The target is antibiotic biosynthesis monooxygenase from Alphaproteobacteria: MISLSAIVPAKPGSEAAMKAALMDMAAYVRDNEPGTVDYYISQGIERPQIFTTYERFTDQAALEAHNGSDAIAKFFEIAQPLLDGEILVFIGSEVSTRADRG

The starting binder is a nanobody, numbered sequentially along its chain: QVQLQESGGGLVQAGDSLRLSCAASGRTLSIYSMGWFRQAPGKEREFVAGINWPGRSTHYADFVKGRFTISRDNVKNTVYLQMNSLKPEDTAVYYCAATSRWLVKFRPEKFDYWGQGTQVTVSS

In silico complex, binder last:
């Protein structure tokens, strides 16, 4: 299982538009990407302009299919003018599960 | 961590073409945004071309727009800079760089990993 974590900073005043764009992407993933096992998006409580994602893929091919899709390209066309700086992206291998939290 | 190694530089004449390659090891390039930068003697390192990931959008400095093309080949784990219509002012050491950020502006300080560079010399 390959994970992706991202930090997505929206410009002040663009939080609602960024949330909508992220929610549209999540809906597309749910309906179209069986290799994307989970796709979670959070909005910051103290800093509502900061969004984070946690994304789980079955393998490298699933990760590349998601991140190379036309849907992702469309998301970035919408999101780029809303960004307050760069998006940080971290790829990982999962080292724990709920079953192991004991 | 990723290690980057540039190749394909050399001495050419004005009007010629070169293709630079940036081979990665240690990590797949499919998790990085990539940039090409250059540095001439006595000058600061300056942005040439970049490609974001995810989404694969490409970006070019004004001085090279139309002449250079950045591309990536994830199978070969390599990023390319196709340089056409070379001019003497393109003479520089060219560096490949990587970051885990999706960038709005491709500034050198945003990049975490750098190659050693390859010399491009364009004679008139």
């Amino acid at each position: 299982m390959i994970s992706l974590s991202a930090i997505v900073p929206a410009k002040p005043g663009s939080e609602a538009a960024m949330k909508a764009a992220l929610m549209d992407m999540a809906a597309y993933v749910r309906d179209n990407e069986p290799g994307t096992v989970d796709y979670y998006i959070s909005q910051g409580i103290e800093r509502p302009q900061i969004f984070t994602t946690y994304e789980r893929f079955t393998d490298q091919a699933a990760l590349e299919a998601h991140n190379g899709s036309d849907a992702i390209a469309k998301f970035f066309e919408i999101a780029q003018p809303l960004l307050d700086g760069e998006i940080l992206v971290f790829i990982g291998s999962e080292v724990s599960t709920r079953a192991d939290r004991g | 961590q990723v290690q980057l190694q540039e190749s394909g530089g050399g001495l050419v004449q004005a009007g010629d073409s070169l293709r630079l390659s940036c081979a990665a090891s240690g990590r797949t390039l499919s998790i990085y945004s990539m940039g090409w930068f250059r540095q001439a003697p006595g000058k600061e390192r300056e942005f040439v071309a970049g490609i974001n990931w995810p989404g694969r959008s490409t970006h070019y400095a004004d001085f090279v727009k139309g002449r250079f093309t950045i591309s990536r080949d994830n199978v070969k784990n390599t990023v390319y800079l196709q340089m056409n219509s070379l001019k003497p002012e393109d003479t520089a050491v060219y560096y490949c760089a990587a970051t885990s950020r999706w960038l709005v502006k491709f500034r050198p300080e945003k990049f975490d990993y750098w190659g050693q560079g390859t010399q491009v010399t364009v004679s008139s």

All structures and outcomes here are computed predictions, and none has been tested by experiment.

## R56K in CDR2

Is the R56K variant predicted to be a better binder than the starting design? No, the two are on par.

The binder's R56 only grazes G68 in a target helix, and lysine does the same. Both side chains are long and positively charged, so the swap probably changes little that the target encounters. R56 stays.

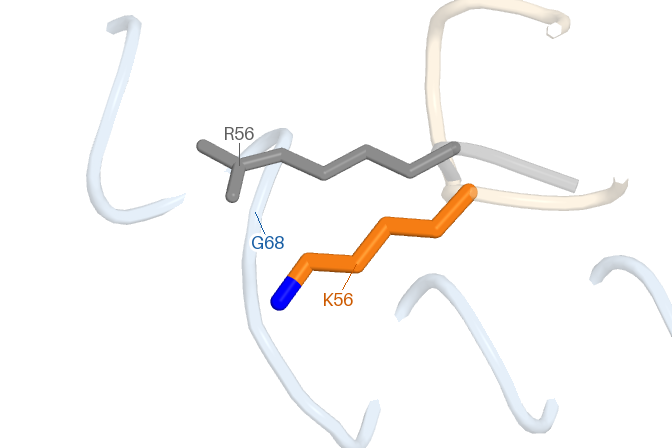
R56K beside target G68, with the old side chain in gray, the new one in orange and the target in blue. Each close-up shows one of several predicted models, with close polar atoms joined by dashes; the description keeps to bonds found in a majority of the models.

## V104L in CDR3

Suppose V104L is introduced: is binding predicted to drop? No, it is predicted to rise.

The binder's V104 rests against L83 in a target loop. Leucine, longer by one carbon, keeps that contact and also reaches target G85. Glycine has no side chain, so it plausibly lets a nonpolar group settle close to the backbone. Elsewhere, binder R56 gains a salt bridge to target D70, which may contribute. V104L enters the working design.

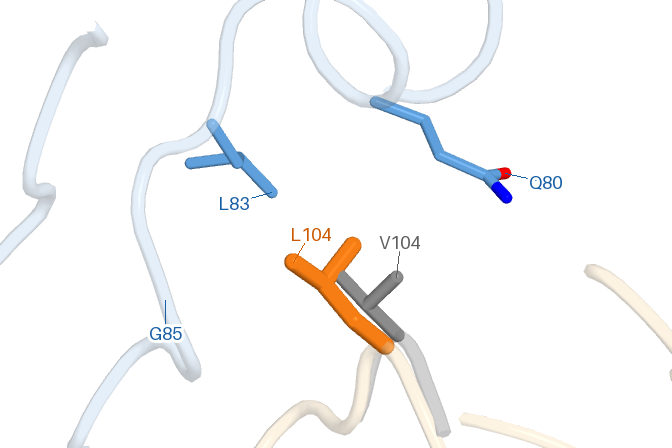
V104L with target Q80, L83 and G85.

## S100E in CDR3

Is S100E predicted to improve on the working design? No, they come out roughly equal.

Serine at this binder position only brushes target I87 and V89, and glutamate is just as loosely engaged. The added length and negative charge find no evident partner. The working design keeps S100.

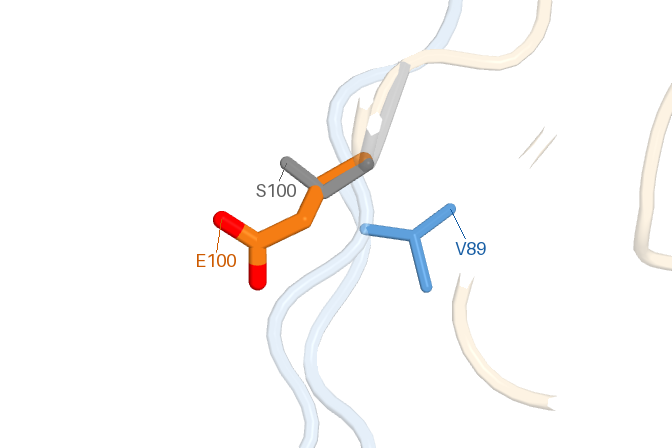
S100E near target V89.

## L104I in CDR3

Would the L104I variant be expected to bind better or worse than the working design? Worse, with predicted binding dropping.

Isoleucine lies against target L83 and G85 just as leucine does, so the contacts alone do not explain the loss. Shape may matter: isoleucine, like the original valine, branches right next to the backbone, whereas leucine branches farther out. L104 is retained.

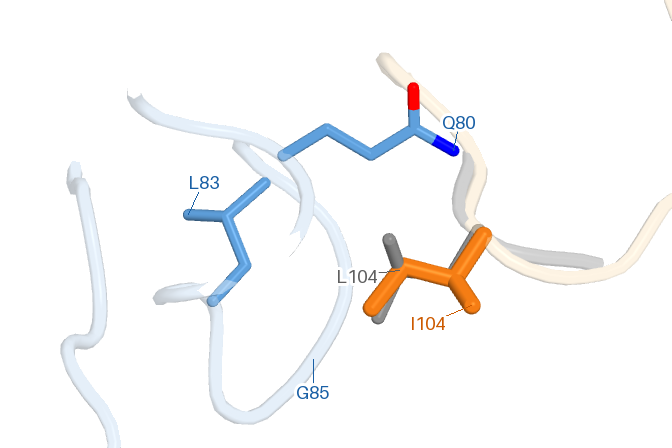
L104I with target Q80, L83 and G85.

## W102F in CDR3

Does W102F strengthen predicted binding? No, it becomes far weaker.

The binder's W102 nestles among F76 and Q80 of a target helix and L83 and I87 of the following loop, while its backbone hydrogen-bonds to that of I87. With phenylalanine, no reliable bound arrangement emerges, so the new contacts cannot be described. The smaller ring probably cannot span the surface that tryptophan covers. W102 stays.

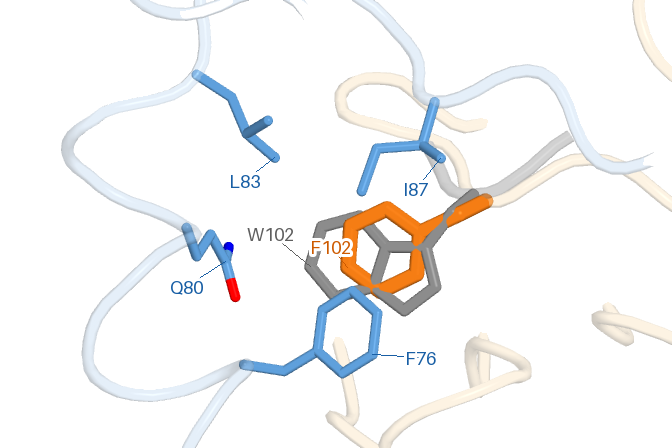
W102F with target F76, Q80, L83 and I87.

## R101N in CDR3

Does R101N tighten the binder's modelled hold on the target? Yes, it does.

The binder's R101 lies along target E86 and L88. Asparagine gives up E86, keeps L88 and adds a hydrogen bond to the backbone of target V89. A short amide seems well suited to the exposed backbone of this strand. Binder S100 also gains a hydrogen bond to the V89 backbone, and binder P54 now meets target I72, so the benefit may be spread out. R101N joins V104L in the working design.

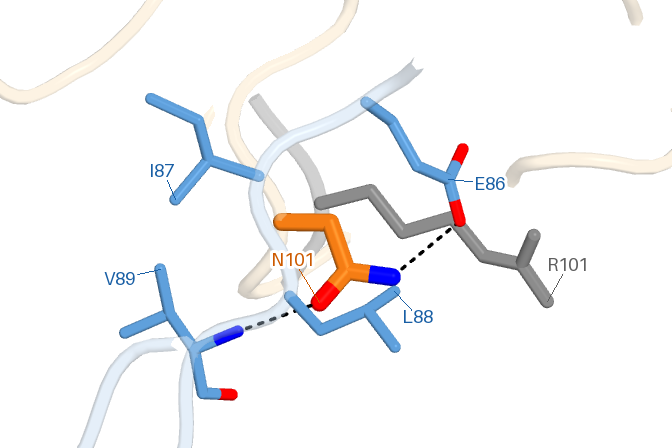
R101N with target E86, I87, L88 and V89.

## P54V in CDR2

Is the P54V variant a better binder than the working design in the predictions? No, it is a poorer one.

The binder's P54 sits against target N67, I72 and F76. Valine keeps F76 but trades the others for A73. Binder W53 picks up target F76 and binder S100 settles against target V89, yet binder S30 loses its hydrogen bonds to target Q60 and E64, along with its packing on E64. Proline's rigid ring may hold CDR2 in a shape that suits the wider interface. P54 is kept.

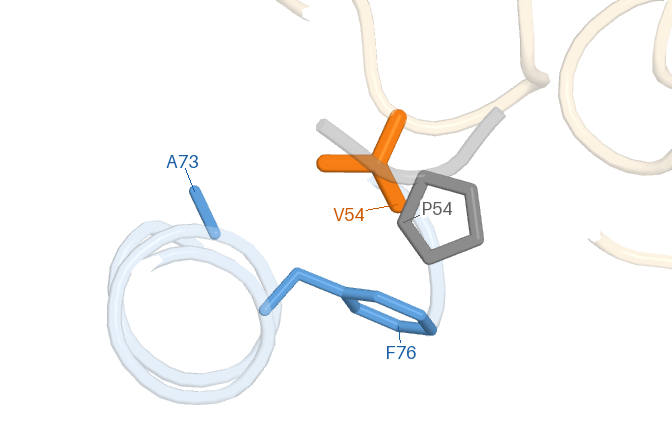
P54V with target A73 and F76, the old binder laid onto the new pose.

## S100G in CDR3

If S100G is introduced, is binding predicted to fall? No, it is predicted to stay level.

Glycine gives up serine's hydrogen bond to the target V89 backbone and only skims that residue. In CDR2, binder W53 exchanges target G68 for I91, and binder P54 loses target I72. The serine's bond therefore appears dispensable. The working design is unchanged.

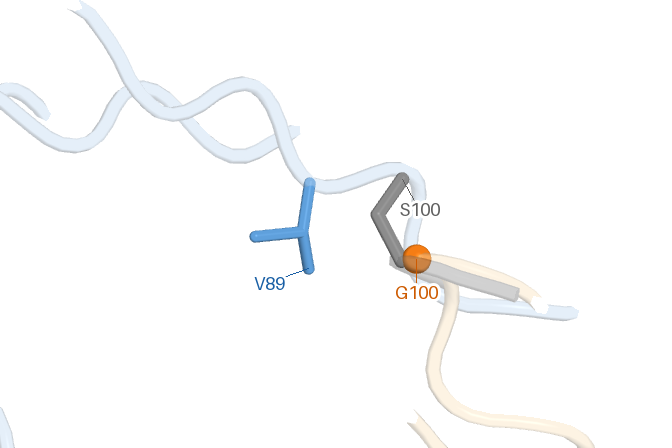
S100G near target V89.

## L104S in CDR3

Is L104S a predicted improvement on the working design? No, it is a step backward.

Small, polar serine loses leucine's packing against target L83 and G85, leaving only faint contact with G85 and E86. The neighbouring binder residue L103 also comes away from target E86. This loop seems to want more nonpolar surface than serine offers, and L104 remains.

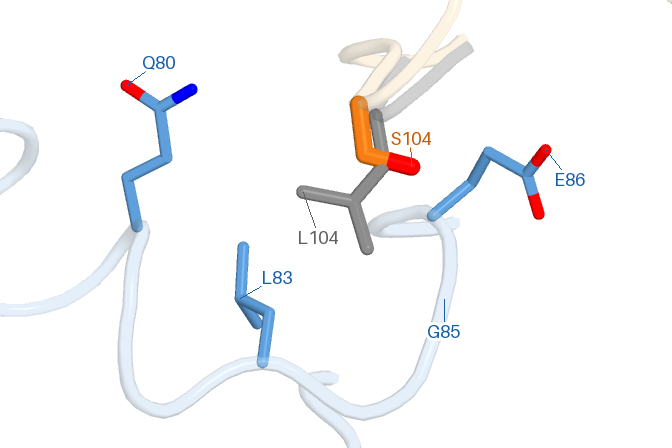
L104S with target Q80, L83, G85 and E86.

## S100F in CDR3

Should the S100F variant bind better or worse than the working design? Worse, according to the prediction.

Phenylalanine replaces the hydrogen bond to the target V89 backbone with packing against V89 and I91, while binder S30 loses its hydrogen bond to target Q60. Glycine drops the same V89 bond without penalty, so the likelier problem is a bulky ring nudging the binder out of place. New hydrophobic contact is no guarantee of a gain. S100 stays.

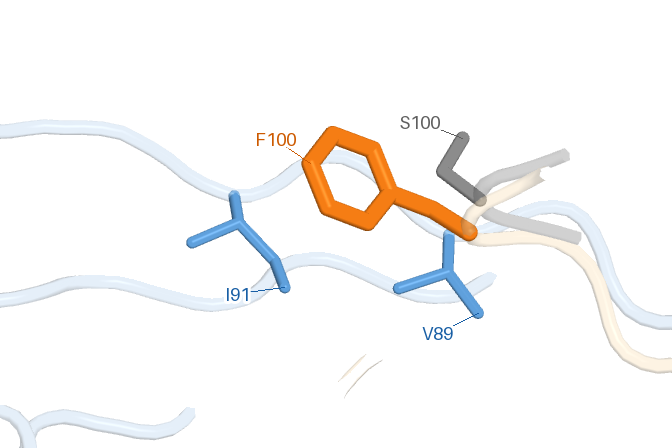
S100F with target V89 and I91.

## S30R in CDR1

Does S30R strengthen the computed binding? No, it weakens it.

The binder's S30 hydrogen-bonds to target Q60 and E64 and sits snugly against E64. Arginine still packs there and forms a salt bridge with E64, but the serine's hydrogen bonds are gone. An exposed salt bridge competes with water and restrains a flexible side chain, which may make it a poor trade. The swap is dropped.

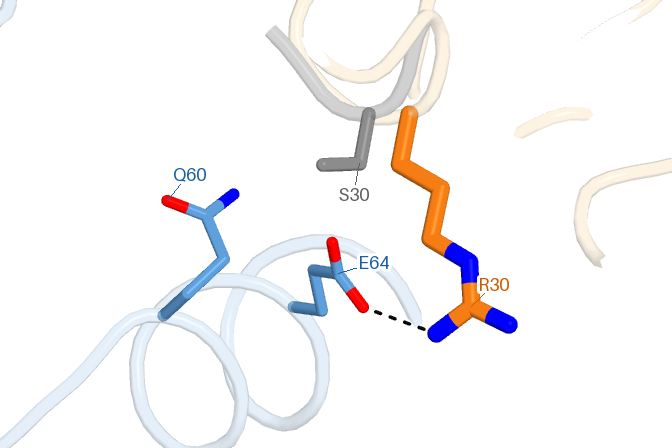
S30R with target Q60 and E64.

## W53L in CDR2

Does W53L give the binder a firmer predicted grip? No, the grip loosens.

The binder's W53 lies across N67 and G68 of a target helix, whereas leucine reaches only N67. A broad, flat ring can cover the backbone that a glycine leaves exposed, and the smaller leucine presumably leaves that patch bare. W53 is retained.

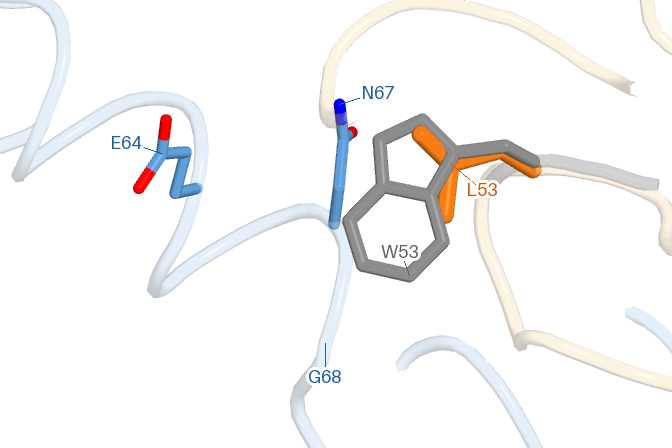
W53L with target E64, N67 and G68.

## S100E alongside N101

With N101 now next door, is the S100E variant predicted to be a better binder than the working design? Yes, it is the better binder.

The contacts do not show why: glutamate loses serine's hydrogen bond to the target V89 backbone and only grazes V89 and I91. The same swap makes no clear difference beside R101, so its effect seems to depend on its neighbour. A neutral swap can be worth revisiting once its surroundings change. S100E joins V104L and R101N in the working design.

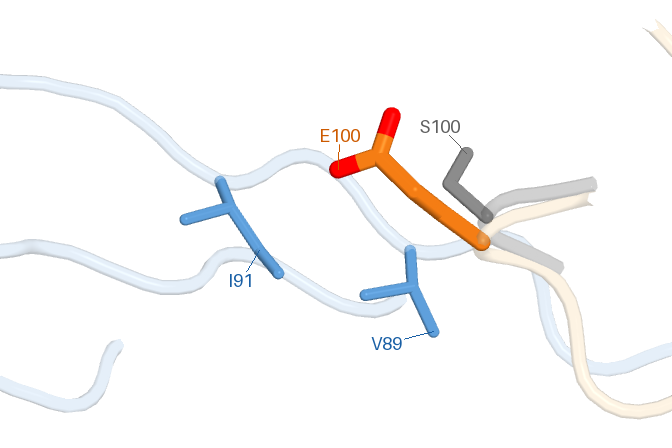
S100E with target V89 and I91.

## R27N in CDR1

Assuming R27N is made, is binding predicted to drop? No, it is predicted to hold steady.

Neither arginine nor asparagine at this binder position keeps a consistent contact with the target, though the rest of CDR1 rearranges. Binder L29 gains target Q60 and L63, binder S30 leaves target E64 for I91, and binder I31 loses I91. These changes appear to balance, suggesting that CDR1 has more than one workable placement. R27 stays.

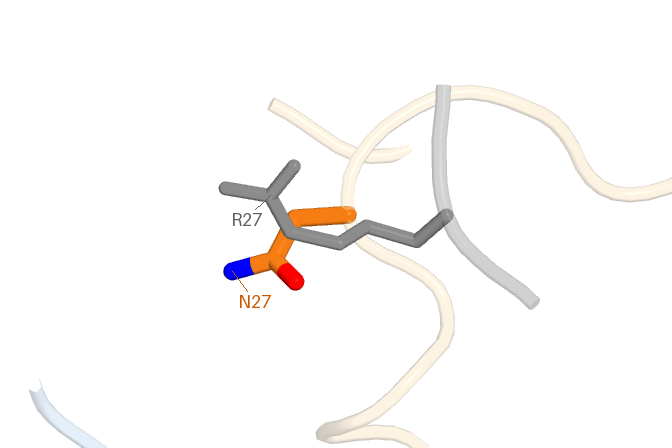
R27N, with no target residue close enough to be drawn.

## I31T in CDR1

Is I31T expected to improve on the working design? No, the two are roughly equal.

The binder's I31 rests on target I91. Threonine, similarly branched but smaller and more polar, keeps that contact and adds target L63, while binder T28 gains a hydrogen bond to target E64. The extra contacts may merely offset the loss of nonpolar bulk. I31 is kept.

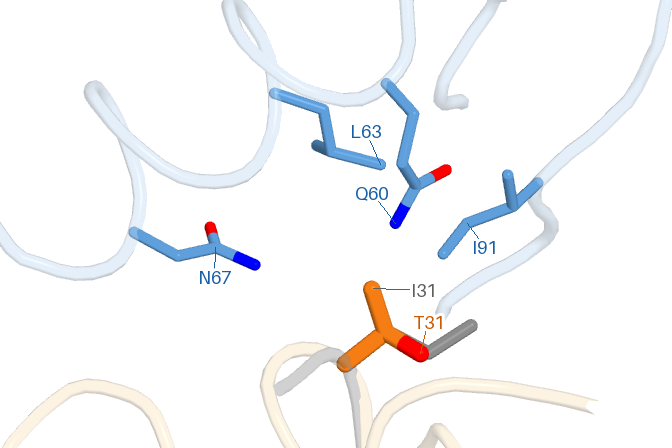
I31T with target Q60, L63, N67 and I91.

## N101V in CDR3

Is the N101V variant predicted to bind better or worse than the working design? Much worse.

Valine packs against target E86 and L88, but its side chain cannot make asparagine's hydrogen bond to the target V89 backbone. Binder P54 also loses target I72 and binder K110 stops packing against target E86, though binder G55 gains a backbone hydrogen bond with target N67. Arginine and valine both lack the V89 bond and both trail asparagine, which suggests that this bond matters. N101 stays.

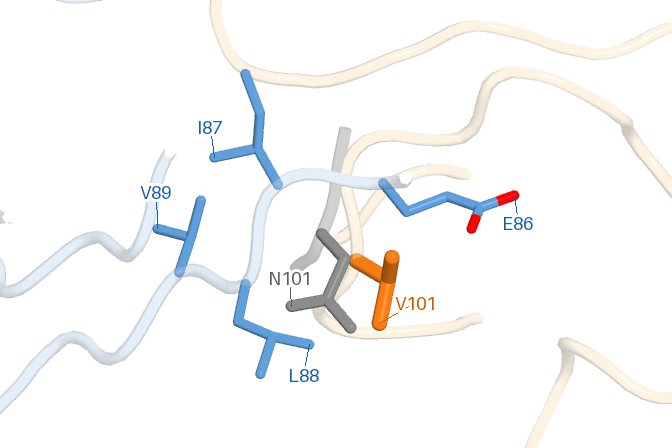
N101V with target E86, I87, L88 and V89.

## L104Y in CDR3

Does L104Y strengthen predicted binding? No, it weakens it greatly.

Tyrosine lies against target G85 and E86 but loses L83, and binder L103 loses its contact with target E86. The large ring probably cannot sit where leucine does and disturbs its neighbour. Since valine, isoleucine and serine also trail leucine, both size and shape seem to count here. L104 is retained.

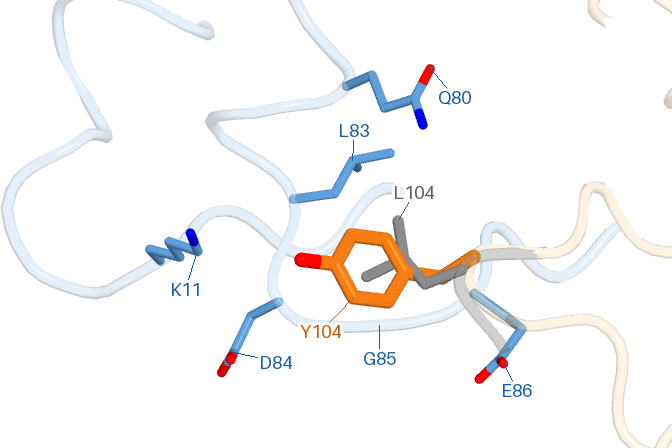
L104Y with target K11, Q80, L83, D84, G85 and E86.

## What this target wants

The best design carries S100E, R101N and V104L, has a confidently modelled interface, and is predicted to bind far better than the start: QVQLQESGGGLVQAGDSLRLSCAASGRTLSIYSMGWFRQAPGKEREFVAGINWPGRSTHYADFVKGRFTISRDNVKNTVYLQMNSLKPEDTAVYYCAATENWLLKFRPEKFDYWGQGTQVTVSS

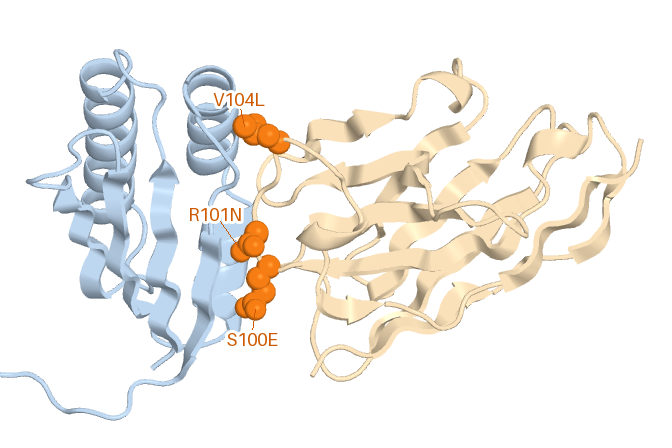
The whole final complex, with the target in pale blue, the binder in pale orange and the side chains that differ from the start as orange spheres.

The predictions favor a CDR3 fitted along the target's L83 to V89 stretch. They call for tryptophan at binder position 102, against target F76, Q80, L83 and I87, and for asparagine at 101, bonding to the target V89 backbone. Leucine suits 104, covering target L83 and G85, while binder L103 and K110 meet target E86, the lysine through a salt bridge. Glutamate is favored at 100 alongside N101, for reasons the contacts leave open.

On the target's helices, the predictions prefer the binder's broad W53 over N67 and G68, its rigid P54 against N67, I72 and F76, and its small, polar S30 by E64. Binder positions 27, 31 and 56 tolerate the swaps tried.

They disfavor shrinking W102 or W53, valine at 54 or 101, arginine at 30, and an aromatic ring at 100 or 104. At 104, they also count against a small polar side chain or one that branches next to the backbone.